Shaping a nanobody against the ribosomal silencing factor RsfS

The target is the ribosomal silencing factor RsfS from Clostridia: MTSLDMTKKIASVLDAKKAQDIKAIRISKVTSIADYFIIASATNTTQVKALADEVEDQMTKLGYEPKAVEGYVSASWIVLDYYDVIVHIFCGDIREFYSLERLWSDGDSVDLSDVLTED

The starting design is a nanobody (VHH): QVQLVESGGGLVQAGGSLRLSCAASESLSNFDVMGWFRQAPGPEREFVATILIDGDRTYYRNSVKGRFTISRDNAKNTVYLQMNNMKPEDTAVYYCAAVIYDRYRFSPEKLYWGQGTQVTVSS

Here is the predicted structure of the unmutated complex.
Amino acid sequence: MTSLDMTKKIASVLDAKKAQDIKAIRISKVTSIADYFIIASATNTTQVKALADEVEDQMTKLGYEPKAVEGYVSASWIVLDYYDVIVHIFCGDIREFYSLERLWSDGDSVDLSDVLTED
Amino acid sequence: QVQLVESGGGLVQAGGSLRLSCAASESLSNFDVMGWFRQAPGPEREFVATILIDGDRTYYRNSVKGRFTISRDNAKNTVYLQMNNMKPEDTAVYYCAAVIYDRYRFSPEKLYWGQGTQVTVSS
């Protein structure tokens, strides 16, 4: 599947698992390291882990394994690295401090309206 | 090794002002993001303010907008939190935080915390 298709699949998995404030940024025009960031929030570390587990489970069923998973134990910020697609899951308002989407504001926002069910 | 040292905490009357300082052991240009958290009695630190080192963009928790200002002085390797019109609910231990992102992997690579400084607002 394309990196855009993967981005939208992961966004739909996060949405179904009730992640908050799901956003995706195309960064391929800003850097050569990856094509997309997906950024989501959860209210507590248990939910952050559950979101990461569900993304990994669903992607494995499609034949995709992450290159790396970081931050899982503390779960204040978990990164799932799928090569061209990087998944960021934050606990609480730590997302505001890290400001990844503001740091990467030169990227293009991805329209997720076709995969997000309620909002 | 990166060290962050907070100062400027203390007791202040409601409506008063304090300025917190966070001195870094190295140039501020080495960080991507710096900011402040606070912890009232209870288990969780809450975000207060953030400054993006590239371009001086600042962001605040809603409850402190218009009262608190984050700023920096590159020559002193110091980030400040100016707290005006303080309220009893601002009473907390205030922590400085800084992060350096891994540009290759976009991972939570290096997060640094100060030891905290107590701020108490009397009514």

The design sits across target helices and neighboring strands. Binder V33, F37, F47, A97 and V99 surround target F97, while CDR2 reaches target R102 and L103. CDR3 stretches past target Y98 and W77 toward the strand residues V79 and E70. Numbering runs sequentially along each chain rather than following an antibody scheme.

All structures and binding outcomes here are computed, not measured. Each step makes two substitutions in the binder and is compared with the best design so far.

1. What happens with G35M+P108L, in CDR1 and CDR3? Prediction: the variant underperforms in silico by a wide margin and is dropped. Binder G35 lies just within reach of target F97, and P108 rests on target W77 and V79. The variant yields no reliable complex, so crowding by the larger side chains is only a possible explanation.

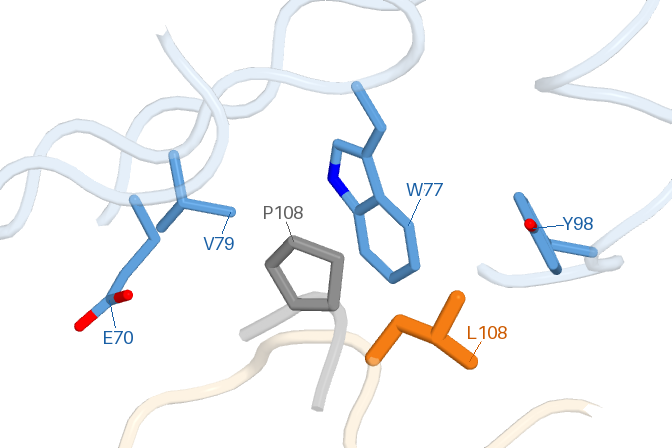
P108L near target E70, W77, V79 and Y98, with the old side chain gray, the new one orange and target residues blue, as in all close-ups. Each close-up shows one of several predicted models, with close polar atoms joined by dashes; the description keeps to bonds found in a majority of the models.

2. How does Y59W+L111F fare? Prediction: the effect is strongly positive, and both substitutions carry forward. In CDR2, Y59 lies against target R102; tryptophan also reaches target S99 and L103 and hydrogen-bonds to the E96 backbone. In CDR3, residue 111 moves from target Y98 to the hydrophobic I94 and F97, while binder D32 and V33 take up Y98. The larger rings probably cover this helical surface better, though their shares cannot be separated.

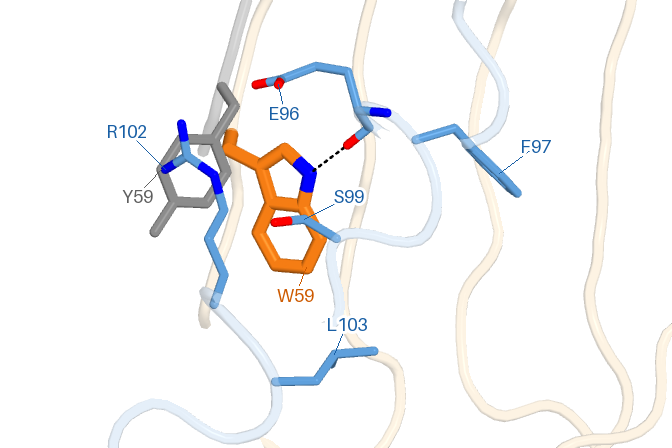
Y59W beside target E96, F97, S99, R102 and L103.

3. What about V99G+Y104R, both in CDR3? Prediction: it outperforms in silico and becomes the best design so far. Glycine gives up valine's packing against target Y98, and residue 104 only grazes target I33 before and after. Binder F111 gains contact with Y98 as D32 loses it. These contacts do not explain the gain.

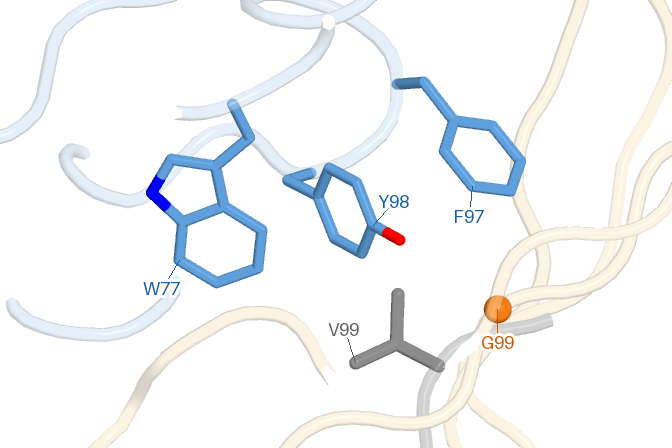
V99G near target W77, F97 and Y98.

4. Where does W59Y+P108V lead? Prediction: to a large negative effect, so the design stays as it was. Binder W59 had bonded to the backbone of target E96 and F97, and P108 had covered target E70, W77 and V79. No dependable pose emerges. Tyrosine is smaller than tryptophan and valine lacks proline's backbone restraint; either could matter.

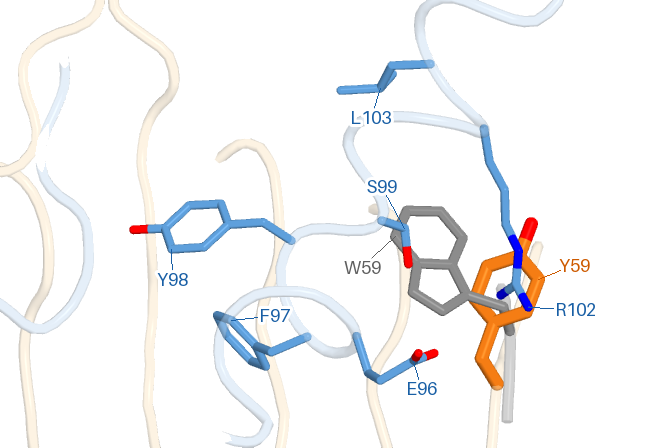
W59Y with target E96, F97, Y98, S99, R102 and L103.

5. What does W59D+F106N do? Prediction: it underperforms badly in silico and is discarded. Binder F106, in CDR3, had occupied a hydrophobic patch of target W77, L100, L103 and W104. The variant cannot be placed with confidence, plausibly because small polar side chains replace two broad aromatic surfaces.

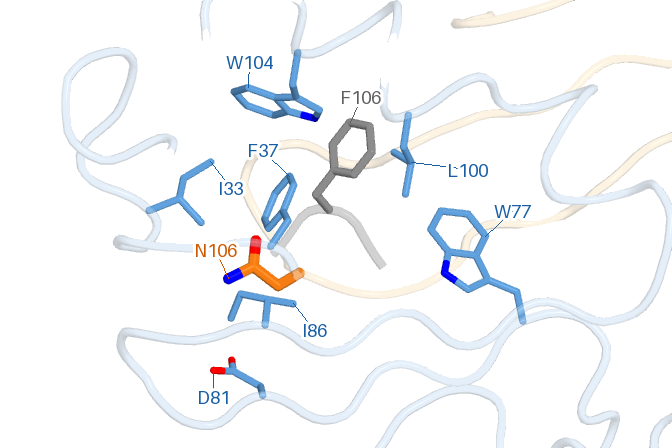
F106N among target I33, F37, W77, D81, I86, L100 and W104.

6. How about M34S+G99V, in CDR1 and CDR3? Prediction: the effect is sharply negative, and neither is kept. Valine restores packing against target F97 and Y98, and residue 34 stays marginal to F97, so the contacts do not account for the loss. Methionine here usually points into a nanobody's core, and serine may weaken that support.

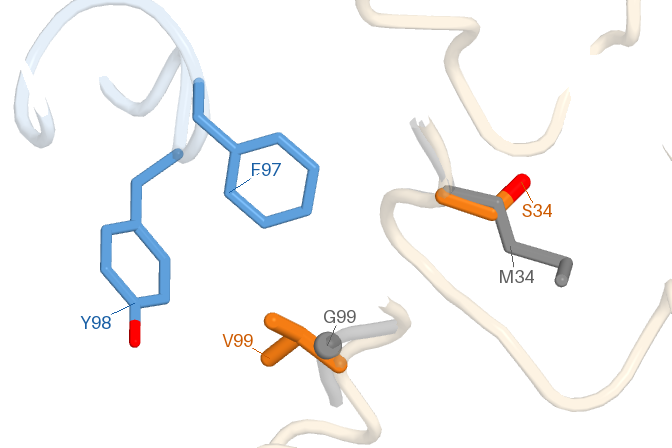
G99V+M34S near target F97 and Y98, with the old binder laid onto the new pose.

7. What follows from F106L+F111S, both in CDR3? Prediction: the variant heavily underperforms in silico and is set aside. Leucine keeps much of the hydrophobic patch, trading target W104 for Y98. Serine abandons target I94 and F97, and binder Y101 leaves target W77 and Y98. New hydrogen bonds at target E70 and G71 apparently cannot repay the lost aromatic packing.

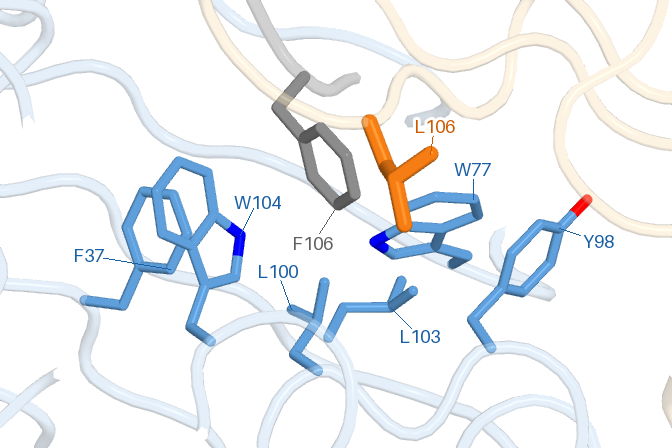
F106L among target F37, W77, Y98, L100, L103 and W104.

8. How does R57E+S107W, in CDR2 and CDR3, compare? Prediction: the effect is negative, and the pair is dropped. Glutamate loses the hydrogen bond from binder R57 to the target R102 backbone. Tryptophan keeps serine's contacts with target E70 and V79 and adds D81, while binder Y101 leaves target W77. The lost bond may matter more than the added surface.

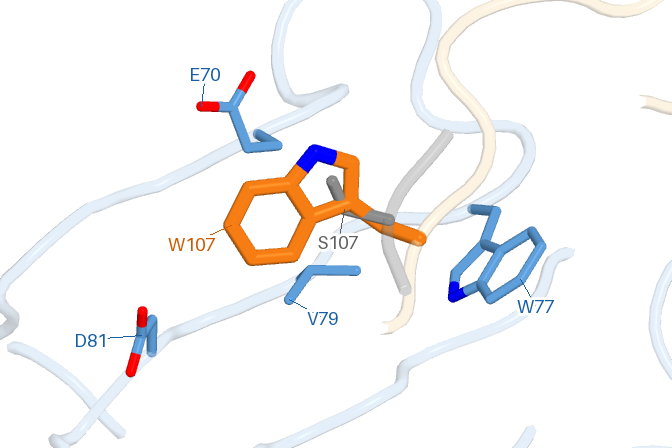
S107W beside target E70, W77, V79 and D81.

9. What comes of Y101K+F111Y, both in CDR3? Prediction: a large negative effect, so neither carries forward. Binder Y101 had leaned on target W77 and Y98, but lysine finds no stable partner. Tyrosine at 111 trades target I94 for W77. The pose shifts, and binder V33 leaves target F97 and Y98, suggesting that the aromatic center of the interface is disturbed.

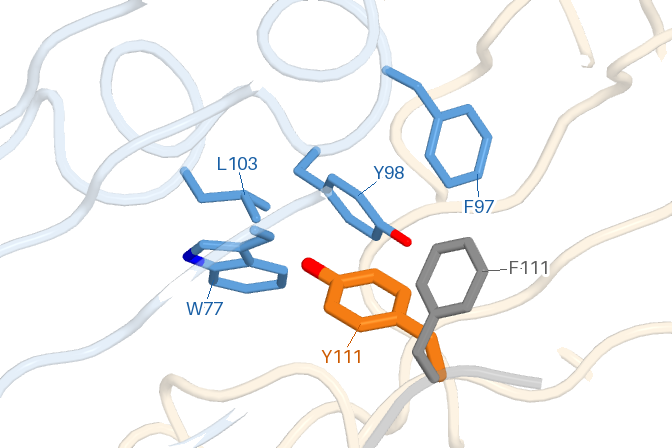
F111Y near target W77, F97, Y98 and L103, with the old binder laid onto the new pose.

10. What happens with V33G+R57L, in CDR1 and CDR2? Prediction: it underperforms in silico and is not kept. Glycine removes most of valine's contact with target F97 and Y98, and binder A97 also loses F97. Leucine's side chain cannot hydrogen-bond to the target R102 backbone as arginine's can. Both losses could contribute.

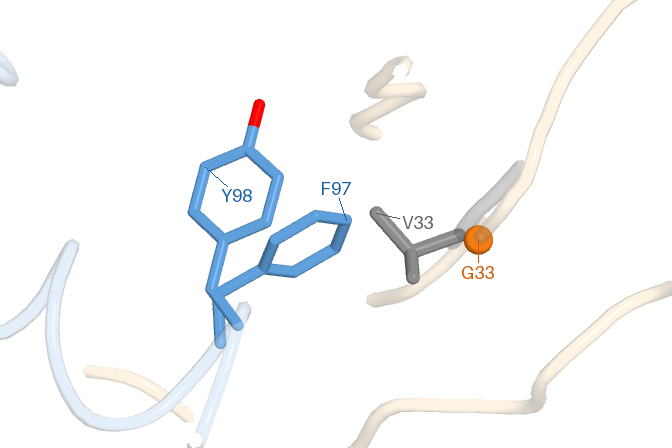
V33G near target F97 and Y98.

11. How does A97I+P108W, both in CDR3, fare? Prediction: the effect is strongly negative, and the design is unchanged. Isoleucine meets target F97, as alanine does. Tryptophan keeps target W77 but swaps E70 and V79 for Y98, which binder F111 loses. The added bulk seems to rearrange the loop's contacts without improving its fit.

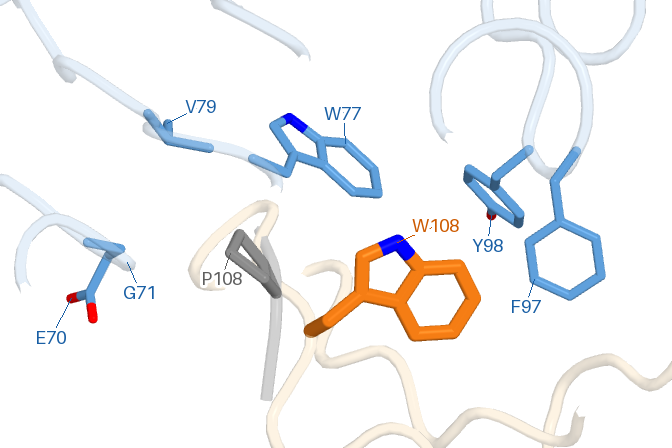
P108W among target E70, G71, W77, V79, F97 and Y98.

12. What about W59Y+F106G? Prediction: it underperforms in silico by a large margin and is discarded. Tyrosine keeps target S99 and R102 but loses the backbone bonds to E96 and F97. Glycine nearly vacates the hydrophobic patch. Binder Y101 picks up target L100 and L103, which appears to be too little compensation.

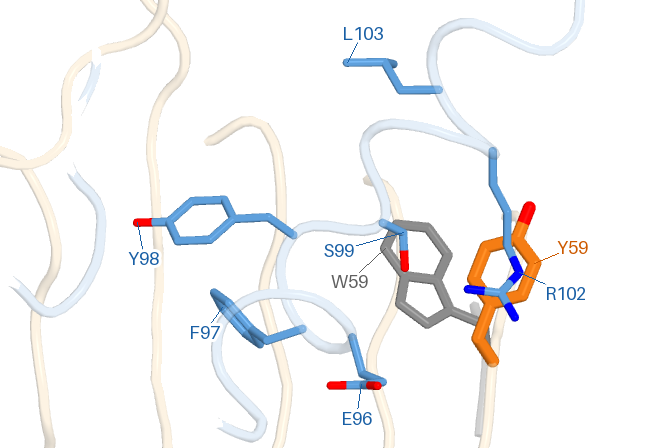
W59Y beside target E96, F97, Y98, S99, R102 and L103.

13. Where does G35L+A97V lead? Prediction: the effect is heavily negative, so both are dropped. Binder G35 and A97 are small residues close to target F97, and enlarging them gives no trustworthy pose. With steps 1 and 11, this suggests that they leave needed room for the target's ring, although neither is tested alone.

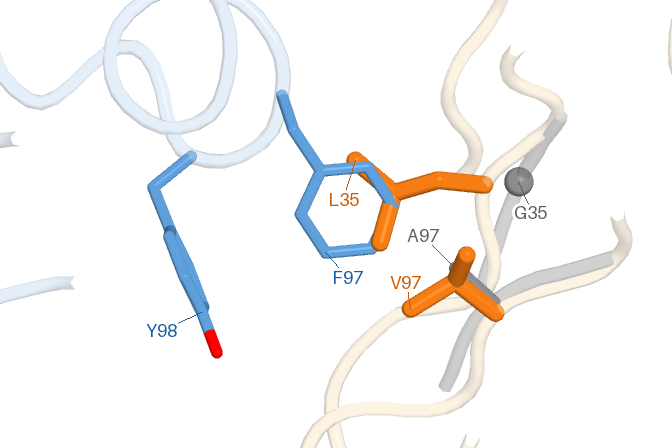
G35L+A97V near target F97 and Y98, with the variant laid onto the earlier design's pose.

14. What does L52R+R57I, both in CDR2, do? Prediction: the variant underperforms in silico and is set aside. Arginine at 52 still lies against target L103, but isoleucine at 57 loses steady contact with the target. An arginine nearby apparently does not replace the bond from binder R57 to the target R102 backbone.

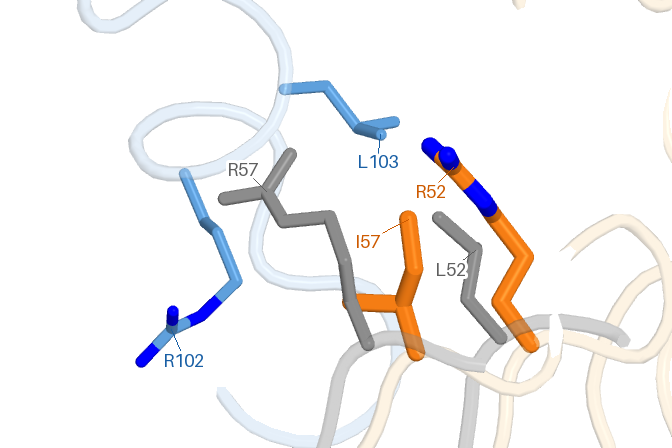
L52R+R57I near target R102 and L103.

15. How does R57L+G99D compare? Prediction: a large negative effect, and neither is kept. The bond to the target R102 backbone is lost again. Aspartate hydrogen-bonds to target Y98, while binder Y101 leaves that residue and S107 leaves target E70 and V79. The loss exceeds that of step 10, which also has R57L, hinting that a charge among the target's aromatic rings is costly.

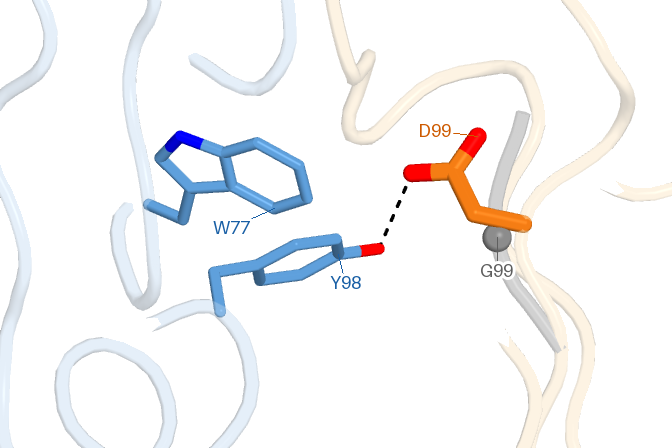
G99D near target W77 and Y98, with the old binder laid onto the new pose.

16. What comes of T50D+F106S, in CDR2 and CDR3? Prediction: it severely underperforms in silico and is dropped. Binder T50 had touched target F97 and hydrogen-bonded to its backbone, while F106 had filled the hydrophobic patch. No convincing complex forms. Aspartate normally cannot donate a hydrogen bond as threonine does, and serine offers little nonpolar surface, so both are suspects.

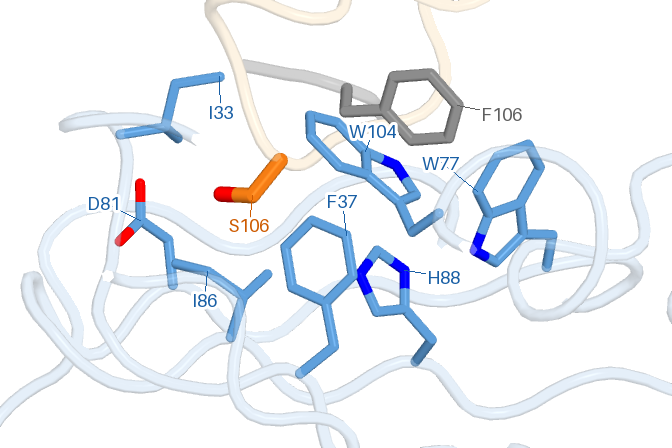
F106S among target I33, F37, W77, D81, I86, H88 and W104.

17. What happens with G99V+F106P? Prediction: the effect is positive, and both carry forward. Valine fills in against target W77 and Y98, which binder Y101 releases. Proline keeps target W77 and L100 and exchanges L103 and W104 for F37, H88 and Y98. Binder D32 regains its hydrogen bond to target Y98. A compact nonpolar ring may seat the loop differently, and since G99V also appears in step 6, its value may depend on its partner.

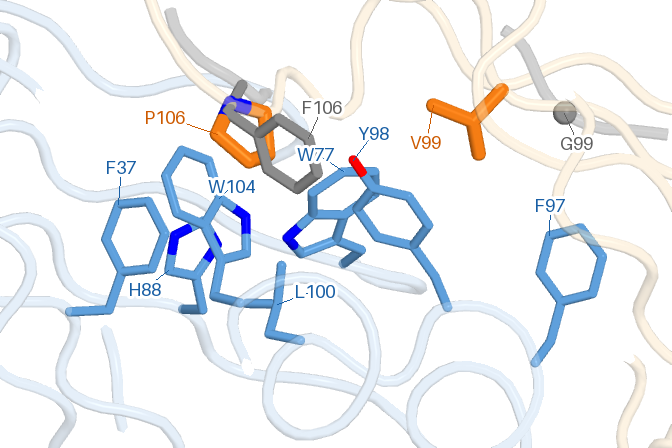
F106P+G99V among target F37, W77, H88, F97, Y98, L100 and W104.

18. How does V33P+P108A fare? Prediction: it underperforms substantially in silico and is not kept. Proline at 33 holds target F97 and Y98 but loses L103. Alanine holds target E70 and W77 but loses G71 and V79. The hydrogen bonds from binder D32 and R57 also disappear, suggesting that changes in loop shape spread across the interface.

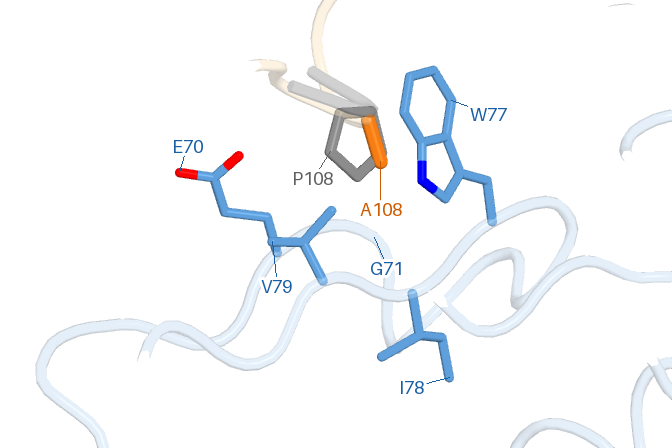
P108A beside target E70, G71, W77, I78 and V79.

The best design overall comes from step 17: QVQLVESGGGLVQAGGSLRLSCAASESLSNFDVMGWFRQAPGPEREFVATILIDGDRTWYRNSVKGRFTISRDNAKNTVYLQMNNMKPEDTAVYYCAAVIYDRRRPSPEKFYWGQGTQVTVSS

It differs from the start by Y59W+Y104R+F106P+L111F, with V99 restored. It outperforms the starting design in silico by a wide margin, and its predicted interface is confident.

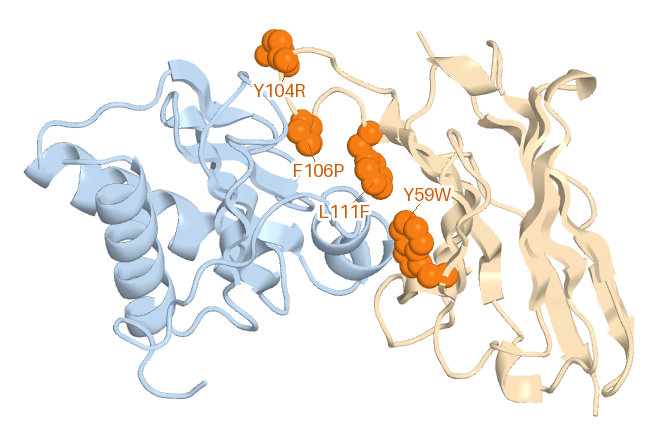
The final complex, with the target pale blue, the binder pale orange and the side chains that differ from the start as orange spheres.

What does this target want from a binder? Because substitutions come in pairs, single-position preferences are inferences. The predictions favor a close hydrophobic fit around target F97, made by binder V33, F37, F47, T50, A97 and F111, with room left by the small G35 and A97. They favor tryptophan at binder 59 and phenylalanine at 111 against the helical surface. They also favor side chains that hydrogen-bond to the target backbone: T50 to F97, R57 to R102 and W59 to E96.

Around target W77 and Y98, the best modelled fit uses compact nonpolar residues, V99, P106 and P108, with binder D32 bonding to Y98. At the acidic edge, binder R104 and R105 form predicted salt bridges with target E70, and R105 also pairs with D81.

The predictions disfavor bulk at binder 35 and 97, charge at 99, glycine or small polar residues at 106, and serine at 111. Every variant that replaces binder V33, R57, W59 or P108 also underperforms in silico, so these are the residues to preserve first.